User: What is the target, and where does the binder sit on it?

Reply: The target is the purine-binding chemotaxis protein CheW from Geomonas, possibly just one domain of it. The site combines largely hydrophobic strands, neighbouring helices and a proline-rich loop.

User: Here are the sequences.

Target: MANDLQIVAGKAQQLLQLVTFHVGGEGYAVEVASVREIMRLPVITSLPNAPAYVDGIINLRGGVIPIISLRERFGLCAVENDSHTRIMVMTVGEKVVGFRVDAVSEVIRVPQGQLQPPPPLVAAGGGRQCVTGVIDRGERLLIVIDPEQLLLLSELDWEAHAA

Starting minibinder: SKRLRELLREYDRAMKEKRRFAREYARFLKDAFRAIREARESGDKGKLIRVRKAANAEVSRKLHRQHKLVLRWARIVRAIRKVLA

Backbone model:
């Protein structure tokens, strides 16, 4: 109990730089270093037999980039895209992937000590956790996402891991 | 205080739900991986598509619940911090 309630009074030796965004009425964030660019919704070429959370692909300056709907990936109700809809083009490991989000808000700088890591939500060896932690911004909470873990979950669902 | 004791009880309940979720998620992934492997080995492409589609839908539901559990935990921690301030 006491260890689980430890409020991190930790020394923030460095600032986290985060891009904040919205999906389904909730605030999220990713490290800015992972984001290559943010673009308005382009024409997306659908892929037959792709999972529902994959919108399709785009050609960005000669590269073929898959687009993942974060609403669909997070199990939220689909909504029509609007003028706020954005694609966050990210480098995740050696891959380039676009995440479609409801809106992109701002870049923030927060001390690393403000990141509140949650207790583990997966059993050892059982699953993946894409949530790195939560940042309390007063009026709202931001869920910080690890895009590499999120992408690995997507690859497990349709990729060669079953081979 | 009375308020703090109530919040600690809510924290304990949230942690029990977290542990249950962790076990359920781990079991689901093992079963889904096995079902996908068996469908692939069968050579039945229609079955493979259906099994993967069902597994993907369940992953999305698990992520939704995971995010709700994270937010519930964070709100309880925030409330405890306010009482201790």

How should I read the results?

Reply: All structures and binding outcomes here are computed predictions, not measurements. The binder meets CheW with two helices. Each variant makes one substitution in the current lead, the best design so far, which is initially the starting minibinder.

User: Imagine a variant that differs from the start only by p.Arg52Val. How would its affinity compare?

Reply: Predicted affinity is lower, so Arg52 stays. On binder helix 2, arginine lies against target Trp158, whereas valine meets target Leu156 and Asp157. The binder also shifts, and helix 1 trades contacts with target Val122, Gly127 and His161 for others, so the cost may extend beyond one side chain.

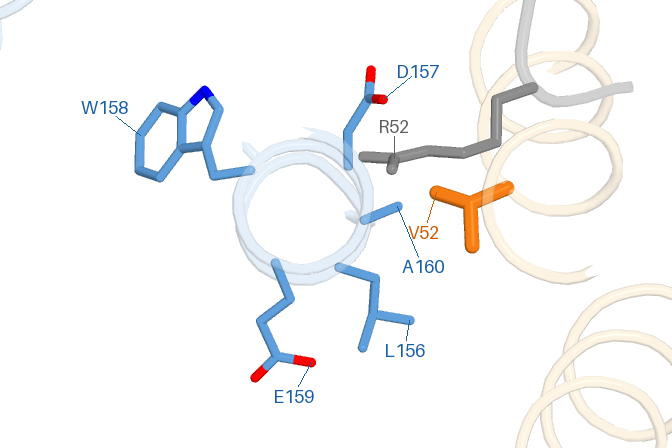
Binder p.Arg52Val is shown with the old side chain gray, the new one orange, and target residues, including Leu156, Asp157 and Trp158, blue. These views use one predicted model apiece and draw its polar contacts as dashes; the description keeps to bonds found in a majority of the models.

User: What's the verdict on p.Val70Tyr?

Reply: Unfavourable, with far weaker predicted binding. Val70, on binder helix 2, nestles against target Pro118 and Val131. The tyrosine variant cannot be placed reliably, so its contacts are unknown, but the ring is plausibly too large for this space.

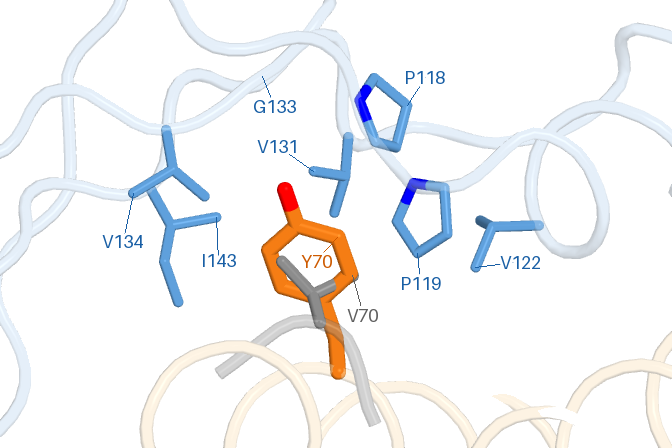
Binder p.Val70Tyr is shown with target Pro118, Val131 and Ile143.

User: Following p.His64Arg, how does the binder compare with the current lead?

Reply: It is predicted to bind far worse. His64, on binder helix 2, rests on target Leu76, while arginine instead hydrogen-bonds to the backbone of target Gly75. The binder moves, and helix 1 gives up contacts with target Leu121 and Val122 while reaching Leu152 and Leu153. The new contacts apparently cannot repay those lost.

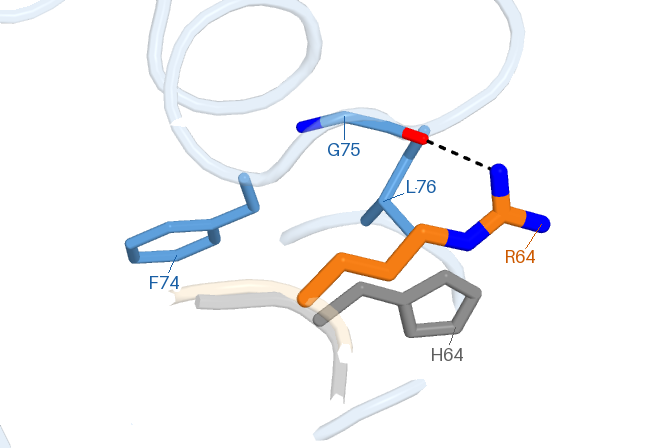
Binder p.His64Arg appears beside target Phe74, Gly75 and Leu76.

User: Keep or toss p.His67Phe, binding-wise?

Reply: Keep; predicted binding improves greatly, making this the current lead. His67, on binder helix 2, touches target Tyr28, Phe74 and Ile143 and hydrogen-bonds to Tyr28. Phenylalanine gives up that bond but retains all three neighbours and adds target Cys130, Val131 and Ile145. This greasy pocket probably suits a nonpolar ring better than histidine, whose nitrogens are costly to remove from water.

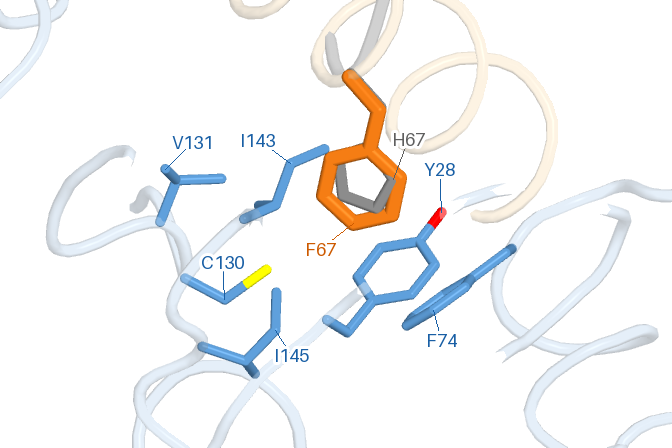
Binder p.His67Phe is shown among target Tyr28, Phe74, Cys130, Val131, Ile143 and Ile145.

User: Does p.Leu71Phe make the binder stick better?

Reply: No, predicted binding stays roughly where it is, and Leu71 remains. On binder helix 2, leucine contacts target Glu26, Leu141 and Ile143. Phenylalanine keeps these and adds target Tyr28, but amid other gains, binder Val70 loses target Pro118. The extra bulk seems to fit without a net benefit.

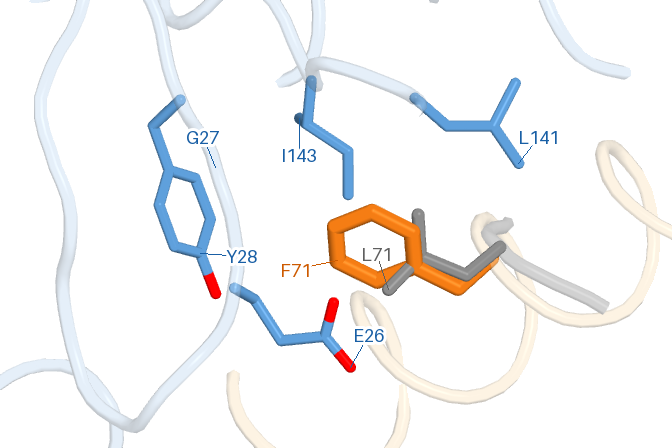
Binder p.Leu71Phe appears with target Glu26, Tyr28, Leu141 and Ile143.

User: Suppose the only change is p.Leu71Ile. How would affinity compare?

Reply: Expected affinity is lower than the current lead's. Isoleucine retains target Glu26 and Ile143 but misses Leu141, which both leucine and phenylalanine reach. Branching close to the backbone may give it the wrong shape here, although contacts also change elsewhere, including a lost hydrogen bond from binder Lys18 to target Pro120.

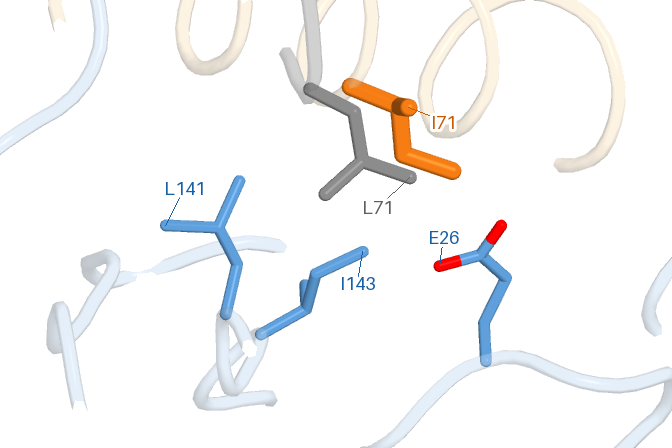
Binder p.Leu71Ile is drawn with target Glu26, Leu141 and Ile143.

User: What's the verdict on p.Asn56Pro?

Reply: Unfavourable, with weaker modelled binding. Asn56, on binder helix 2, hydrogen-bonds to target Tyr53. Proline still touches that ring, keeps the backbone bond to target Arg73 and adds target Pro51, but loses the Tyr53 bond. Lacking a backbone amide hydrogen, it may also strain the helix.

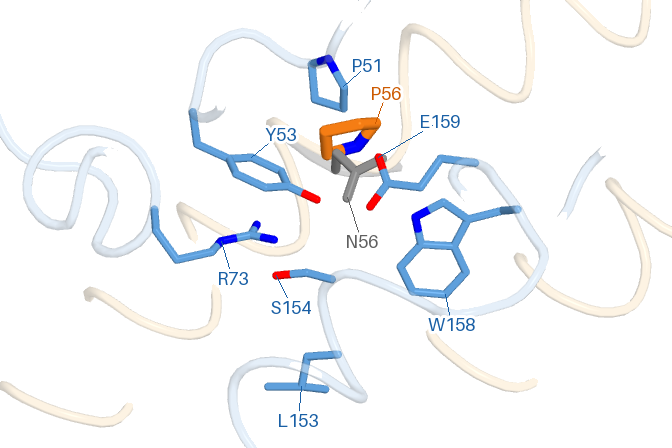
Binder p.Asn56Pro is shown near target Pro51, Tyr53 and Arg73.

User: After p.Ala14Phe, how does the binder compare?

Reply: It is predicted to bind better and becomes the current lead. Ala14, on binder helix 1, has no consistent target contact, whereas phenylalanine reaches target Pro119. Aromatic faces stack well against proline rings, which may explain the gain. Binder Ala22 and Trp73 also pick up target Val122 and Val134, respectively.

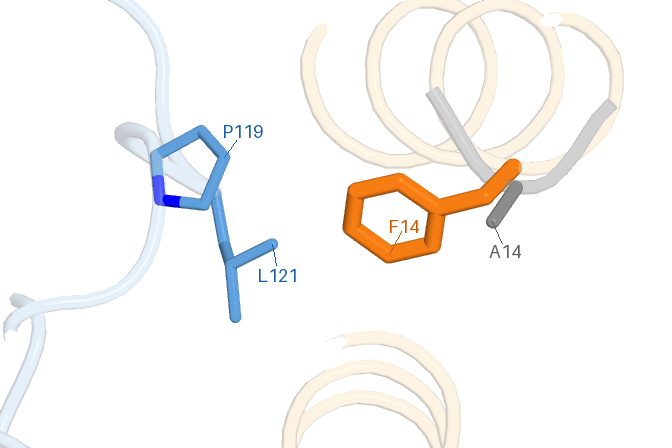
Binder p.Ala14Phe appears beside target Pro119 and Leu121.

User: Keep or toss p.Arg81Gln?

Reply: Either; computed binding is essentially unaffected, so Arg81 stays. On binder helix 2, arginine hydrogen-bonds to target Gln116, which glutamine only grazes. That bond seems to add little, perhaps because water competes for it.

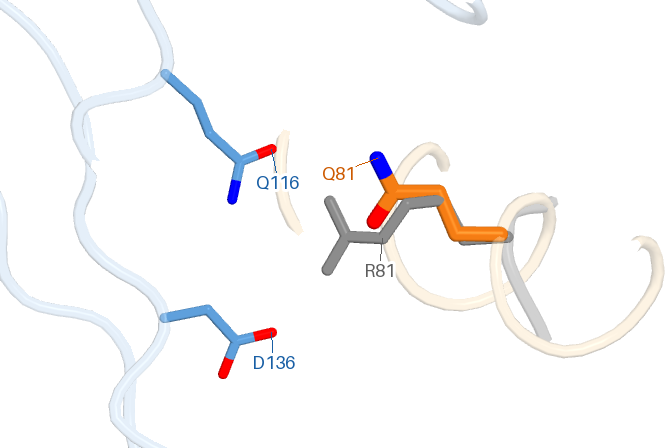
Binder p.Arg81Gln is drawn with target Gln116 and Asp136.

User: Does p.Phe33Tyr tighten binding?

Reply: No, predicted binding is about the same, and Phe33 remains. On binder helix 1, phenylalanine just brushes target His161, while tyrosine settles against both Trp158 and His161. These lie near the target's chain end, where flexibility could limit the value of extra contact.

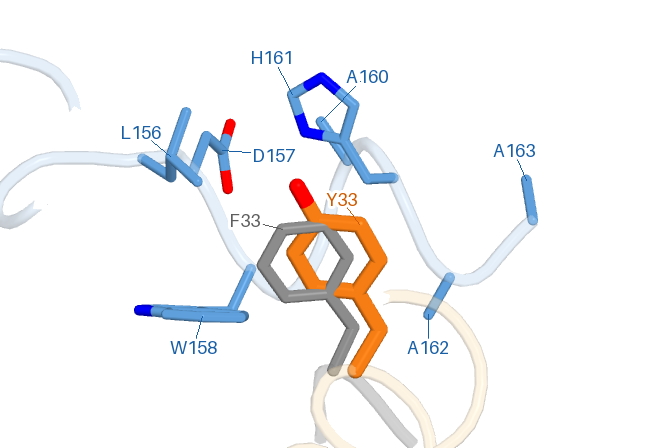
Binder p.Phe33Tyr is shown near target Trp158 and His161.

User: Picture the current lead with only p.Arg37Gly added. How would affinity compare?

Reply: Predicted affinity is comparable, so the substitution is not adopted. Arg37, on binder helix 1, only skims target His161 and Ala163, and glycine makes no lasting contact. There is probably little to lose at the interface here.

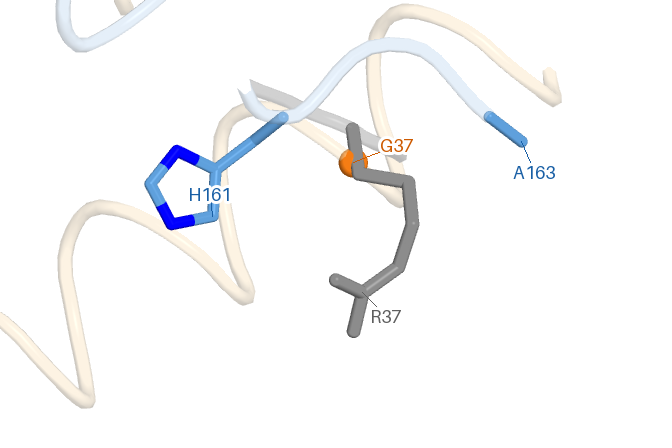
Binder p.Arg37Gly appears with target His161 and Ala163.

User: What's the verdict on p.Lys18Trp?

Reply: Favourable: predicted binding improves, and this variant becomes the current lead. Lys18, on binder helix 1, touches target Pro119 and Leu121 and hydrogen-bonds to the Pro120 backbone. Tryptophan lies against all three and bonds to the backbones of both prolines. Its broad ring and NH donor plausibly suit a loop offering nonpolar surface and backbone carbonyls. Nearby contacts rearrange too: binder Ala22 and Tyr25 move from target Val122 to Leu121, and Tyr25 bonds to the backbone of target Arg128.

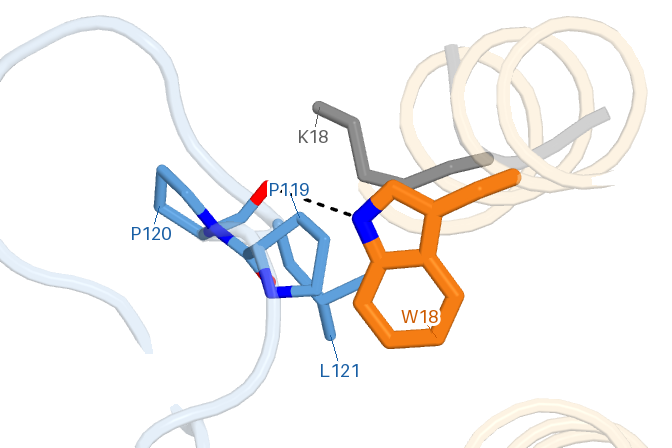
Binder p.Lys18Trp is shown beside target Pro119, Pro120 and Leu121.

User: Following p.Val59Tyr, how does binding compare?

Reply: The variant is predicted to bind comparably, so Val59 stays. On binder helix 2, valine contacts target Arg73. Tyrosine keeps that and adds target Leu152, Leu153 and a hydrogen bond to the Gln149 backbone. The contacts do not explain why no benefit follows.

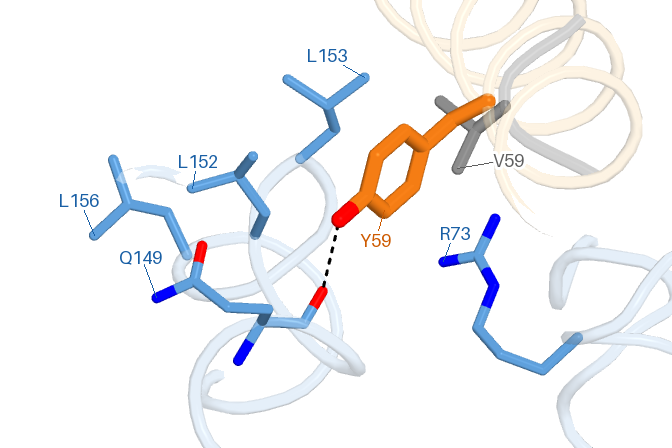
Binder p.Val59Tyr is drawn with target Arg73, Gln149, Leu152 and Leu153.

User: And p.Phe33His: keep or toss?

Reply: Either; modelled binding hardly changes, and the current lead stands. Binder Phe33 now leans on target Arg128, whereas histidine makes only glancing contact with target Leu156. Together with the tyrosine result, this suggests that the position tolerates rings of differing polarity.

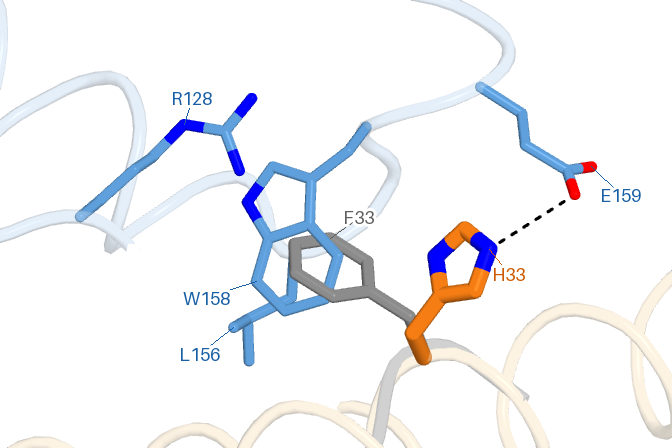
Binder p.Phe33His appears near target Arg128 and Leu156.

User: Does p.Met15Leu help the binder stick?

Reply: No, expected binding stays about level, and Met15 remains. On binder helix 1, methionine rests against target Pro119, which leucine scarcely reaches. Binder Trp18 also loses its packing against target Pro120, while binder Ala26 gains target Ala123, so the changes may offset one another.

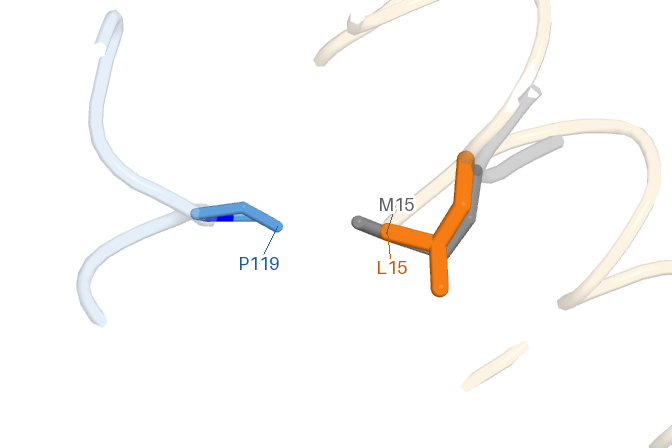
Binder p.Met15Leu is shown beside target Pro119.

User: If a variant differs only by p.Arg52Gln, how does its affinity compare?

Reply: Predicted affinity is roughly unchanged, so Arg52 stays. In the current lead, this binder arginine hydrogen-bonds to the backbone of target Leu156, while glutamine touches target Asp157. The charge therefore seems dispensable. Valine's poorer result may reflect its short, branched shape, though that variant comes from an earlier lead.

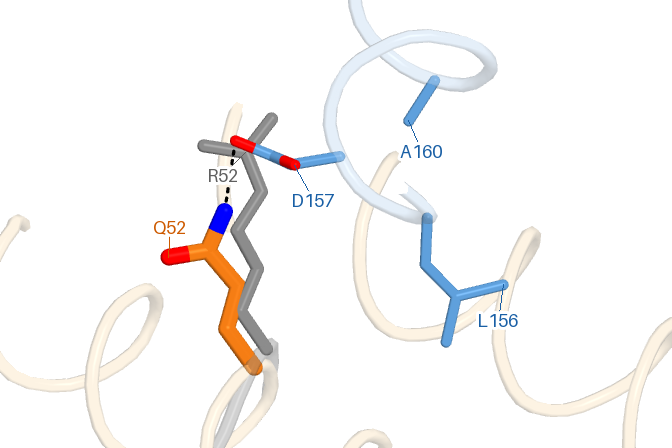
Binder p.Arg52Gln is drawn with target Leu156, Asp157 and Ala160.

User: What's the verdict on p.Asn56Arg?

Reply: Neutral: predicted binding is about the same, and Asn56 remains. Both binder residues contact target Tyr53 and bond through their backbone to target Arg73. Arginine loses the side-chain bond to Arg73 but adds target Pro51. This tolerance suggests that proline's penalty comes from its effect on the helix.

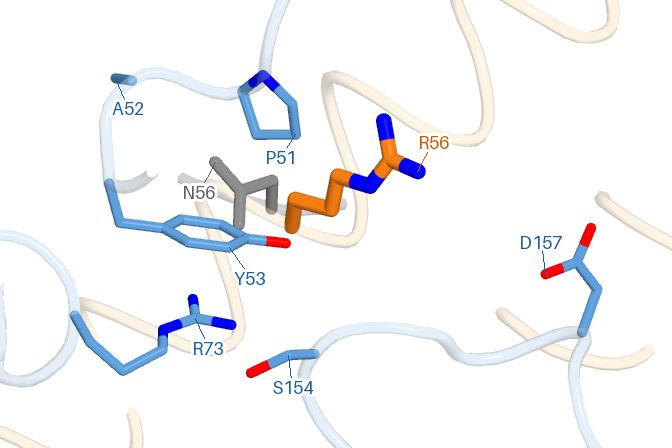
Binder p.Asn56Arg appears with target Pro51, Tyr53 and Arg73.

User: Which design comes out best overall?

Reply: The one carrying p.His67Phe, p.Ala14Phe and p.Lys18Trp. It is predicted to bind far better than the start, with a confidently modelled interface.

Final design: SKRLRELLREYDRFMKEWRRFAREYARFLKDAFRAIREARESGDKGKLIRVRKAANAEVSRKLHRQFKLVLRWARIVRAIRKVLA

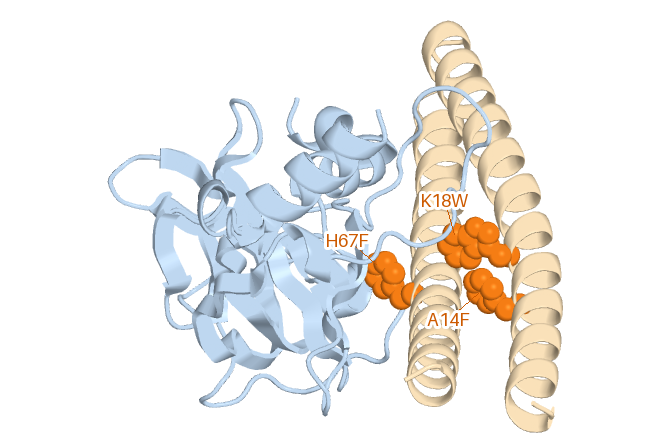
The whole final complex shows the target in pale blue and the binder in pale orange, with side chains that differ from the start as orange spheres.

User: What does this target want from a binder?

Reply: The predictions favour a nonpolar core on binder helix 2: Phe67 in the pocket around target Tyr28, Phe74 and Ile143, a compact Val70, and leucine or phenylalanine at 71 to reach target Leu141. On helix 1, they favour aromatics by the target's proline-rich loop, namely Trp18 and Phe14, although the Phe14 contact does not persist in the final model.

Other modelled contacts are untested by substitution: binder Trp73 lines that loop, binder Ser60 hydrogen-bonds to target Glu72 and Arg73, and binder Arg78 forms a salt bridge with target Asp136.

Binder positions 15, 33, 37, 59 and 81 appear indifferent to the substitutions tried, so more contact alone is a poor guide. The predictions favour avoiding bulky tyrosine at 70, arginine in place of His64, proline at 56, and side chains that branch next to the backbone at 52 and 71.